# Side-chain swaps in a nanobody directed at guanylate kinase

The site on guanylate kinase from an Acidobacteriota bacterium poses a problem of mixed chemistry. Aromatic and aliphatic side chains on its helices and strands lie beside loops rich in charged and polar residues. A binder has to cover the nonpolar surface while leaving each nearby charge either a partner or access to water.

Target sequence: MEKANLFIVTAPSGAGKTTLLKRLLRDIDNLIFSVSYTTRPPRDGERHGRDYFFSTVKEFKELRDRGEFLEWAEVHGNYYATSRSFVMSHIKKGIDVVLDIDVAGAEQVRQKMKDALSIFIVPPSLEALRERLVNRNKDTTEVIERRLANASSELKMARDFNFILVNDDLDRCYANLKSVFLVSRLKKEQTVRKIQRMIENYS

Starting nanobody (VHH, 116 residues): QVQLVESGGGLVQPRGSLRLSCAASGFRFTPPAMSWYRQAPGKEREMVSTIAFIGSRPNYSDSVKGRFTISRDNAKNTVYLHMNSLKPEDTAVYYCNAVLRFLDPWGQGTQVTVSS

All structures and effects on binding described here are computed predictions, not measurements. Numbering runs sequentially along each chain and follows no antibody scheme. Every swap is in the binder, and each variant is built on and compared with the incumbent, the best design up to that point.

## 1. P32→N

Binder P32, in CDR1, rests against a nonpolar cluster formed by target V35, F53 and F86. With asparagine in its place, predicted binding is weaker, and the starting design remains the incumbent. The variant cannot be placed reliably on the target, so its contacts are unknown. A polar amide is plausibly a poor substitute for the rigid proline ring in these surroundings.

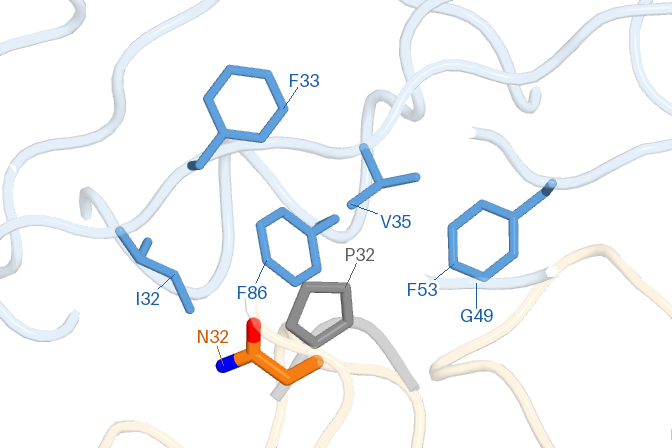
P32→N overlaid on the earlier design's pose near target V35, F53 and F86, with the old side chain gray, the new one orange and target residues blue. Dashes in these pictures mark polar contacts in a single prediction; the description keeps to bonds found in a majority of the models.

## 2. F102→Y

In CDR3, F102 lies along helical target residues T18, L21, K22 and L25, and its backbone hydrogen-bonds to target R26. Tyrosine leaves predicted binding essentially unchanged and is not adopted. The new ring keeps the same packing partners and adds target F33, while binder R101 gains contact with target R50. The backbone bond is absent. The site appears to accept a hydroxyl without rewarding it.

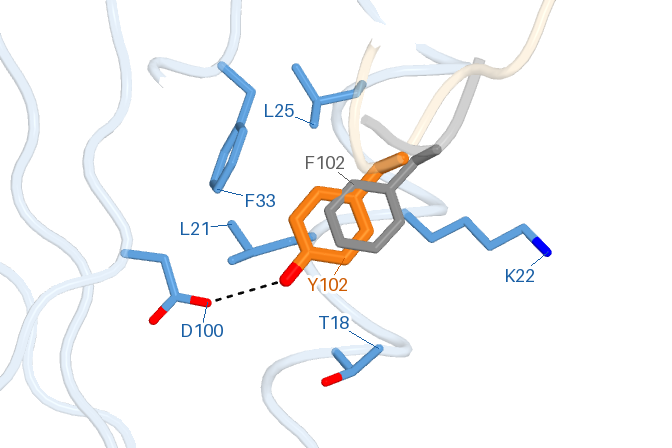
F102→Y beside target T18, L21, K22, L25 and F33.

## 3. V99→A

V99 of CDR3 sits against the target loop at R50. Trimming it to alanine makes predicted binding stronger, and this variant becomes the incumbent. A99 still meets target R50 and now also touches G49. Because glycine has no side chain, a lone methyl group may fit against the loop backbone more easily than branched valine does.

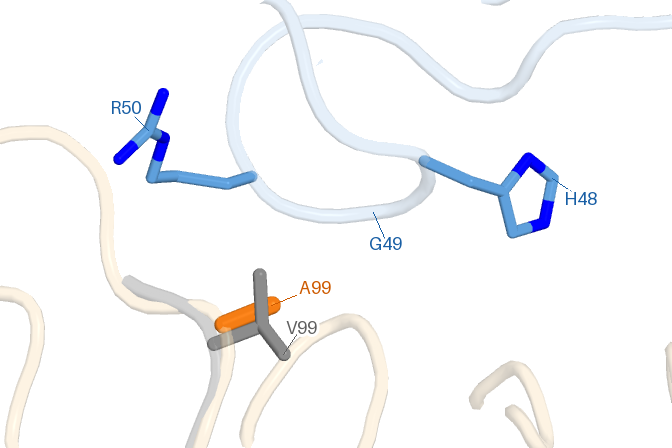
V99→A beside target H48, G49 and R50.

## 4. I54→F, G55→L and L100→R

These binder residues make only glancing contacts: I54 in CDR2 with target Y37, E68, S83, S85 and F86, its neighbor G55 with target L63, and L100 in CDR3 with target I32 and R50. Predicted binding is much weaker after the combined swap, and the incumbent stands. No dependable complex emerges. Added bulk or lost glycine flexibility could disturb CDR2, but no single swap can be blamed.

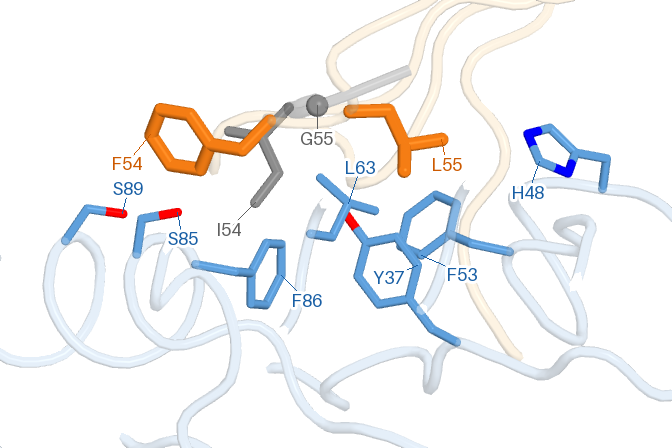
I54→F and G55→L near target Y37, L63, S85 and F86.

## 5. A99→L

Leucine replaces the CDR3 alanine that contacts target G49 and R50. The result is weaker predicted binding, so alanine stays. L99 reaches the same residues, but binder R101 loses its salt bridge to target D51, and binder F102 loses both its contact with target T18 and its backbone bond to target R26. A larger side chain probably displaces the rest of CDR3, which is consistent with alanine also outperforming valine.

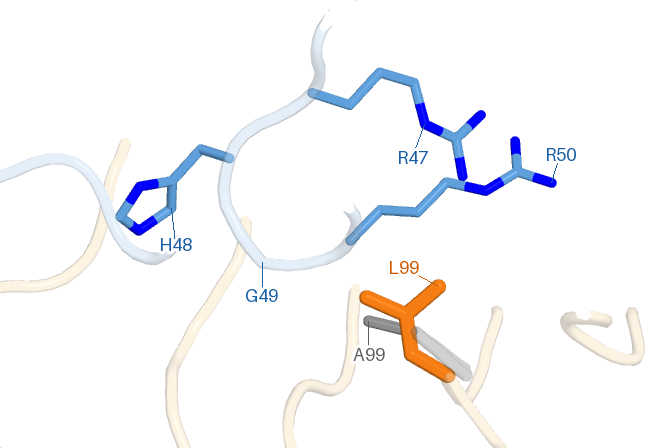
A99→L beside target R47, H48, G49 and R50.

## 6. A52→I, L100→R and L103→F

A52 in CDR2 contacts target F53. In CDR3, L100 grazes target I32 and R50, and L103 leans on target R26. Together the swaps give stronger predicted binding, and all three are carried forward.

I52 spans target H48 and F53, F103 covers target L25 and R26, and R100 only brushes target G49 and R50. The broader packing may outweigh the accompanying losses, which are the bond from binder R28 to the target K93 backbone, the contact of A99 with target G49, and the backbone bond from F102 to target R26. The contribution of each swap is unresolved.

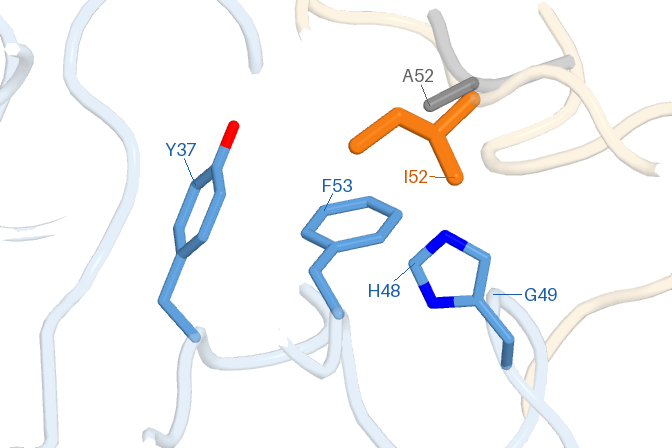
A52→I near target Y37, H48, G49 and F53.

## 7. F29→L, R57→W and F103→V

F29 in CDR1 touches target I32, R57 in CDR2 forms a salt bridge with target E59, and F103 covers target L25 and R26. Predicted binding is about the same with these swaps, and none is retained. L29 preserves the contact with target I32, W57 trades the salt bridge for packing along target E59, E62 and L63, and V103 scarcely reaches target L25. Gains and losses may cancel, or each may simply be small.

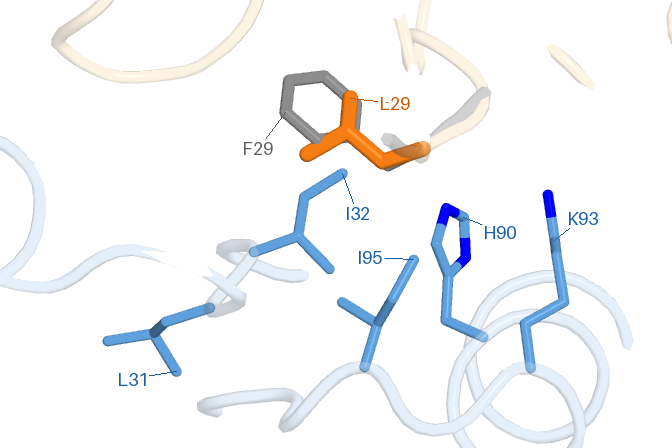
F29→L near target I32, H90, K93 and I95.

## 8. F53→L

The binder's own F53, in CDR2, lies against target F86. Leucine here makes predicted binding much weaker, and phenylalanine is kept. The variant has no reliable bound arrangement to inspect. Since leucine is also hydrophobic, the result suggests that the size and flat face of the aromatic ring matter against the target's phenylalanine.

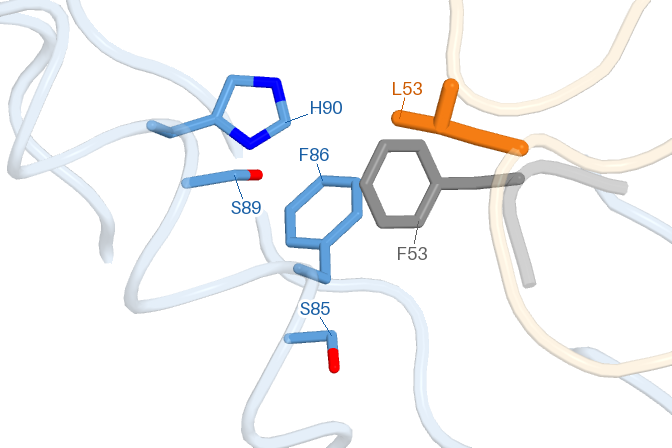
Binder F53→L near target S85, F86, S89 and H90.

## 9. T30→R

T30 in CDR1 hydrogen-bonds to target K93 and, through its backbone, to target H90. The arginine variant is predicted to bind far more weakly and is set aside. Both bonds disappear, and the new positive charge sits close to that of target K93. Repulsion in place of a short polar contact is the likely cause.

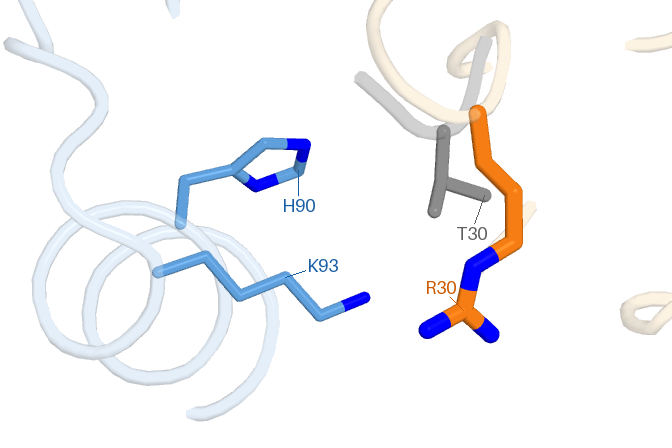
T30→R beside target H90 and K93.

## 10. R57→K

Binder R57 pairs with target E59, and lysine offers the same charge on a shorter side chain. Predicted binding holds roughly level, leaving the incumbent in place. K57 makes no persistent contact with the target. The salt bridge therefore seems to contribute little, as is common for ion pairs that compete with water.

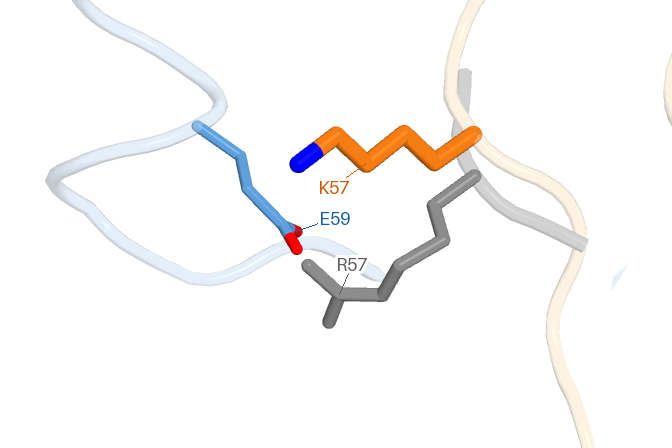
R57→K near target E59.

## 11. F29→G

This swap removes the CDR1 side chain that contacts target I32. Predicted binding becomes stronger, and G29 enters the incumbent. The glycine itself only skims target H90 and I95, but neighboring binder R28 gains a hydrogen bond and packing with target N30. The benefit may be indirect, with less bulk or a freer backbone letting the loop settle differently.

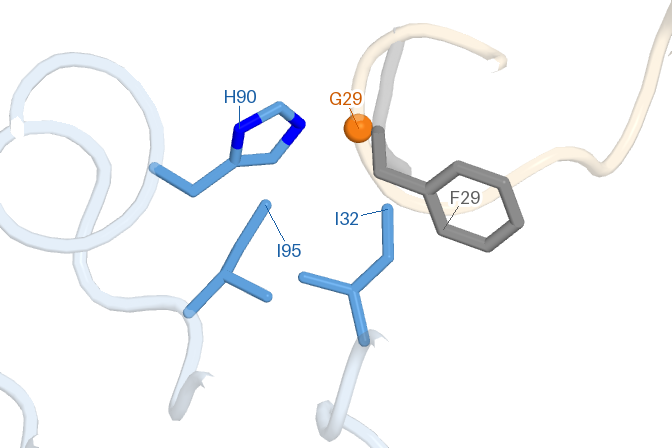
F29→G near target I32, H90 and I95.

## 12. P32→N

Asparagine again replaces the proline that meets target V35, F53 and F86, now in a CDR1 containing G29. Predicted binding is weaker, and proline remains. N32 keeps those partners and hydrogen-bonds to the backbone of target F33, but binder T30 loses its bond to target K93. The new bond apparently does not repay the cost of loosening the loop and placing an amide among nonpolar groups.

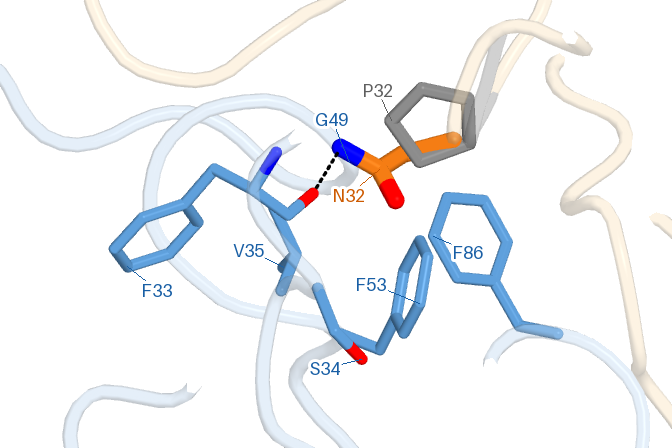
P32→N near target F33, V35, F53 and F86.

## 13. P32→N, I54→F and G55→L

In the incumbent, P32 contacts target V35, F53 and F86, I54 lightly touches target Y37, E68 and S85, and G55 has no lasting partner. Swapping all three gives much weaker predicted binding, and the variant is dropped.

N32 bonds to the backbone of target G49 and contacts target G49, F53 and F86. F54 lies against target Y37, F53, S83 and F86, while L55 grazes target Y37. Meanwhile, binder R28 loses its packing with target N30, T30 its bond to target K93, and A33 its contact with target G49. The enlarged CDR2 may gain contacts at the expense of CDR1, although the swap within CDR1 confounds that reading.

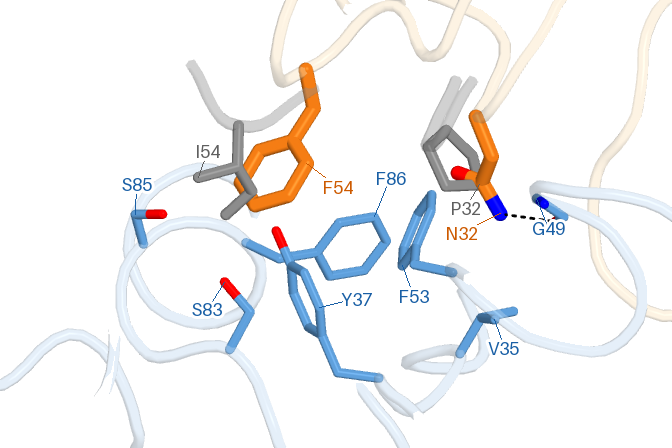
P32→N and I54→F near target Y37, G49, F53, S83 and F86.

## 14. I54→F, G55→L and A99→L

The same CDR2 swaps, at loosely engaged I54 and unengaged G55, now accompany replacement of A99, which contacts target R50. Predicted binding is far weaker, and the incumbent is unchanged. The modelled placement is too uncertain to assign contacts. A99→L alone carries a smaller penalty in an earlier background, which suggests that the CDR2 pair adds a cost of its own.

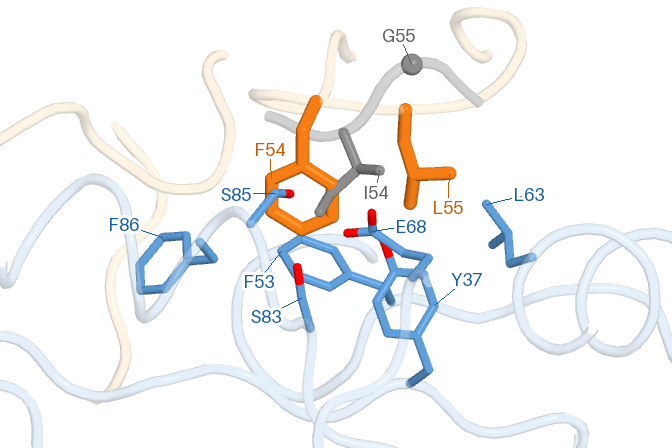
I54→F and G55→L near target Y37, L63, E68, S85 and F86.

## 15. P32→N, G55→L and A99→L

This variant alters each CDR, replacing P32 at the target's V35, F53 and F86 cluster, the unpartnered G55, and A99 beside target R50. It too has much weaker predicted binding and is not kept. No trustworthy geometry is available to explain the loss. G55→L recurs in every strongly disfavored combination, but it is never tested alone, and both its companions here are unfavorable by themselves.

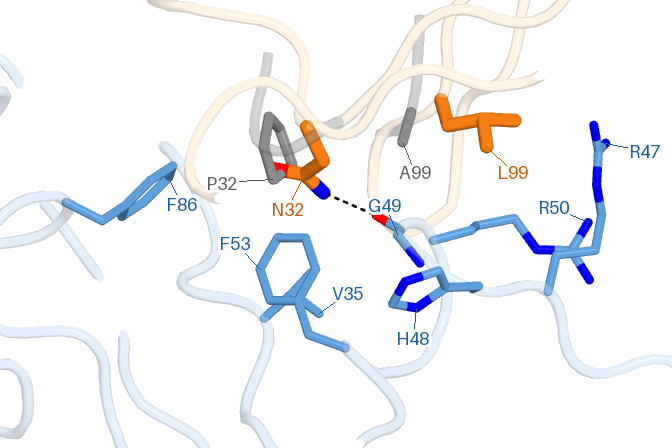
P32→N and A99→L near target V35, G49, R50, F53 and F86.

## 16. I54→L

Binder I54, in light contact with target Y37, E68 and S85, is exchanged for its isomer. Predicted binding is stronger, making this variant the incumbent. L54 settles against target E68. Moving the branch one carbon farther from the backbone probably improves the fit to the glutamate's aliphatic portion without adding volume.

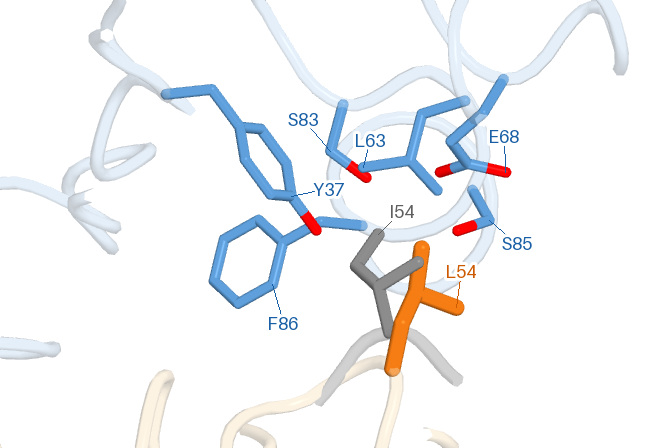
I54→L near target Y37, E68 and S85.

## 17. F102→D

Aspartate replaces the CDR3 ring that spans target T18, L21, K22 and L25. Weaker predicted binding follows, and the incumbent holds. Of those partners, D102 retains only L25. Binder F103 loses target K22 and R26, and binder R101 loses its salt bridge to target D51, although binder R57 gains packing with target E59. Despite its positive charges, this helix appears to favor broad nonpolar cover over a small carboxylate.

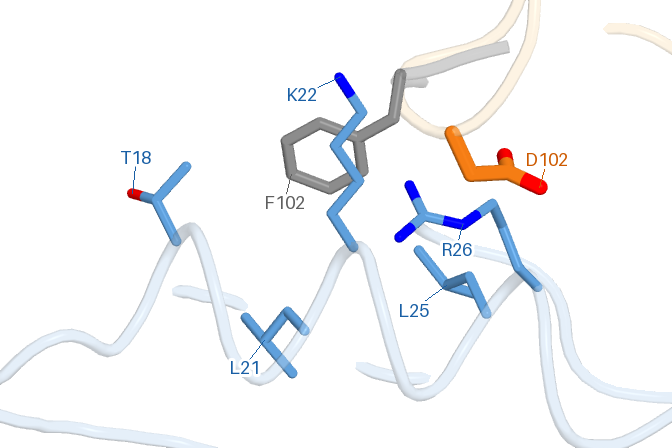
F102→D beside target T18, L21, K22, L25 and R26.

## 18. F102→V

The same ring, lying across target T18, L21, K22 and L25, is changed to valine. Predicted binding is again weaker, so F102 stays. V102 reaches only target L25 and R26, and binder F103 again loses target K22 and R26. Binder R101 exchanges its salt bridge with target D51 for a hydrogen bond to that residue's backbone, while binder R57 gains packing with target E59. Given that tyrosine is tolerated, the position seems to need a large ring, and hydrophobicity alone appears insufficient.

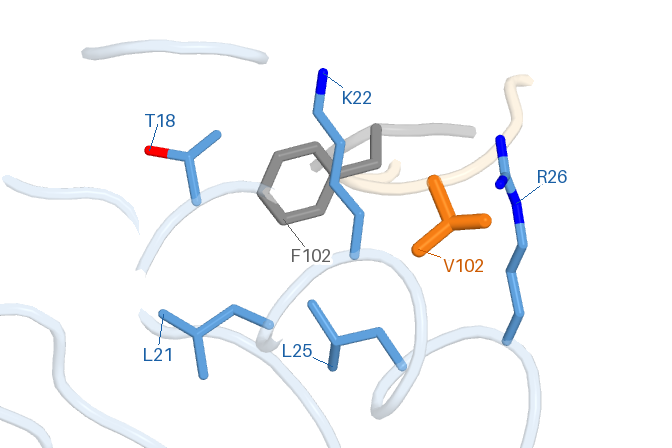
F102→V beside target T18, L21, K22, L25 and R26.

## Final design and target preferences

The best design is variant 16, which carries F29→G, A52→I, I54→L, V99→A, L100→R and L103→F. Its predicted binding is much stronger than that of the starting nanobody, and its interface is modelled with confidence.

Final sequence: QVQLVESGGGLVQPRGSLRLSCAASGFRGTPPAMSWYRQAPGKEREMVSTIIFLGSRPNYSDSVKGRFTISRDNAKNTVYLHMNSLKPEDTAVYYCNAARRFFDPWGQGTQVTVSS

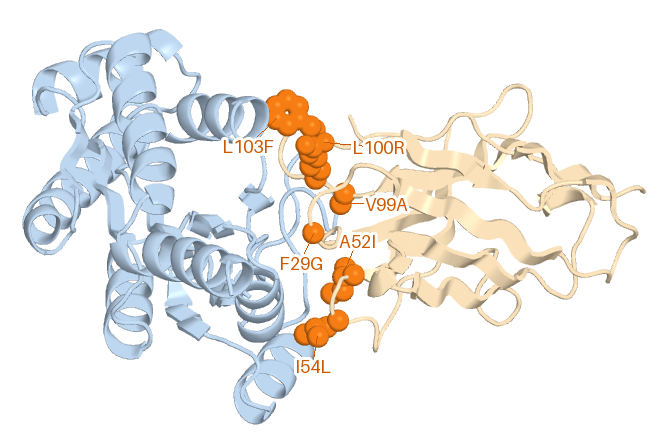
The final complex, with the target pale blue, the binder pale orange and side chains that differ from the start as orange spheres.

The predictions favor rings against the target's nonpolar patches: binder F53 on target S85 and F86, phenylalanine or tyrosine at 102 along target T18, L21, K22 and L25, and proline at 32 against target V35, F53 and F86. Binder I52 and F103 extend this cover, though their benefit is seen only in combination with each other and R100.

Polar contacts complete the modelled interface. Binder T30 bonds to target H90 and K93, R28 to target N30, and N59 to target H48. Binder R101 pairs with target D51, and D104 with target R47 and R50. Of these binder positions only 30 is varied, and there the small, neutral threonine is strongly preferred to arginine. The salt bridge from binder R57 appears dispensable.

Elsewhere in the binder, the predictions favor modest size and suitable shape, with glycine at 29, alanine at 99 and leucine at 54. They disfavor a positive charge at 30, asparagine at 32, added bulk at 99, loss of the ring at 53 or 102, and enlargement of 54 and 55 together.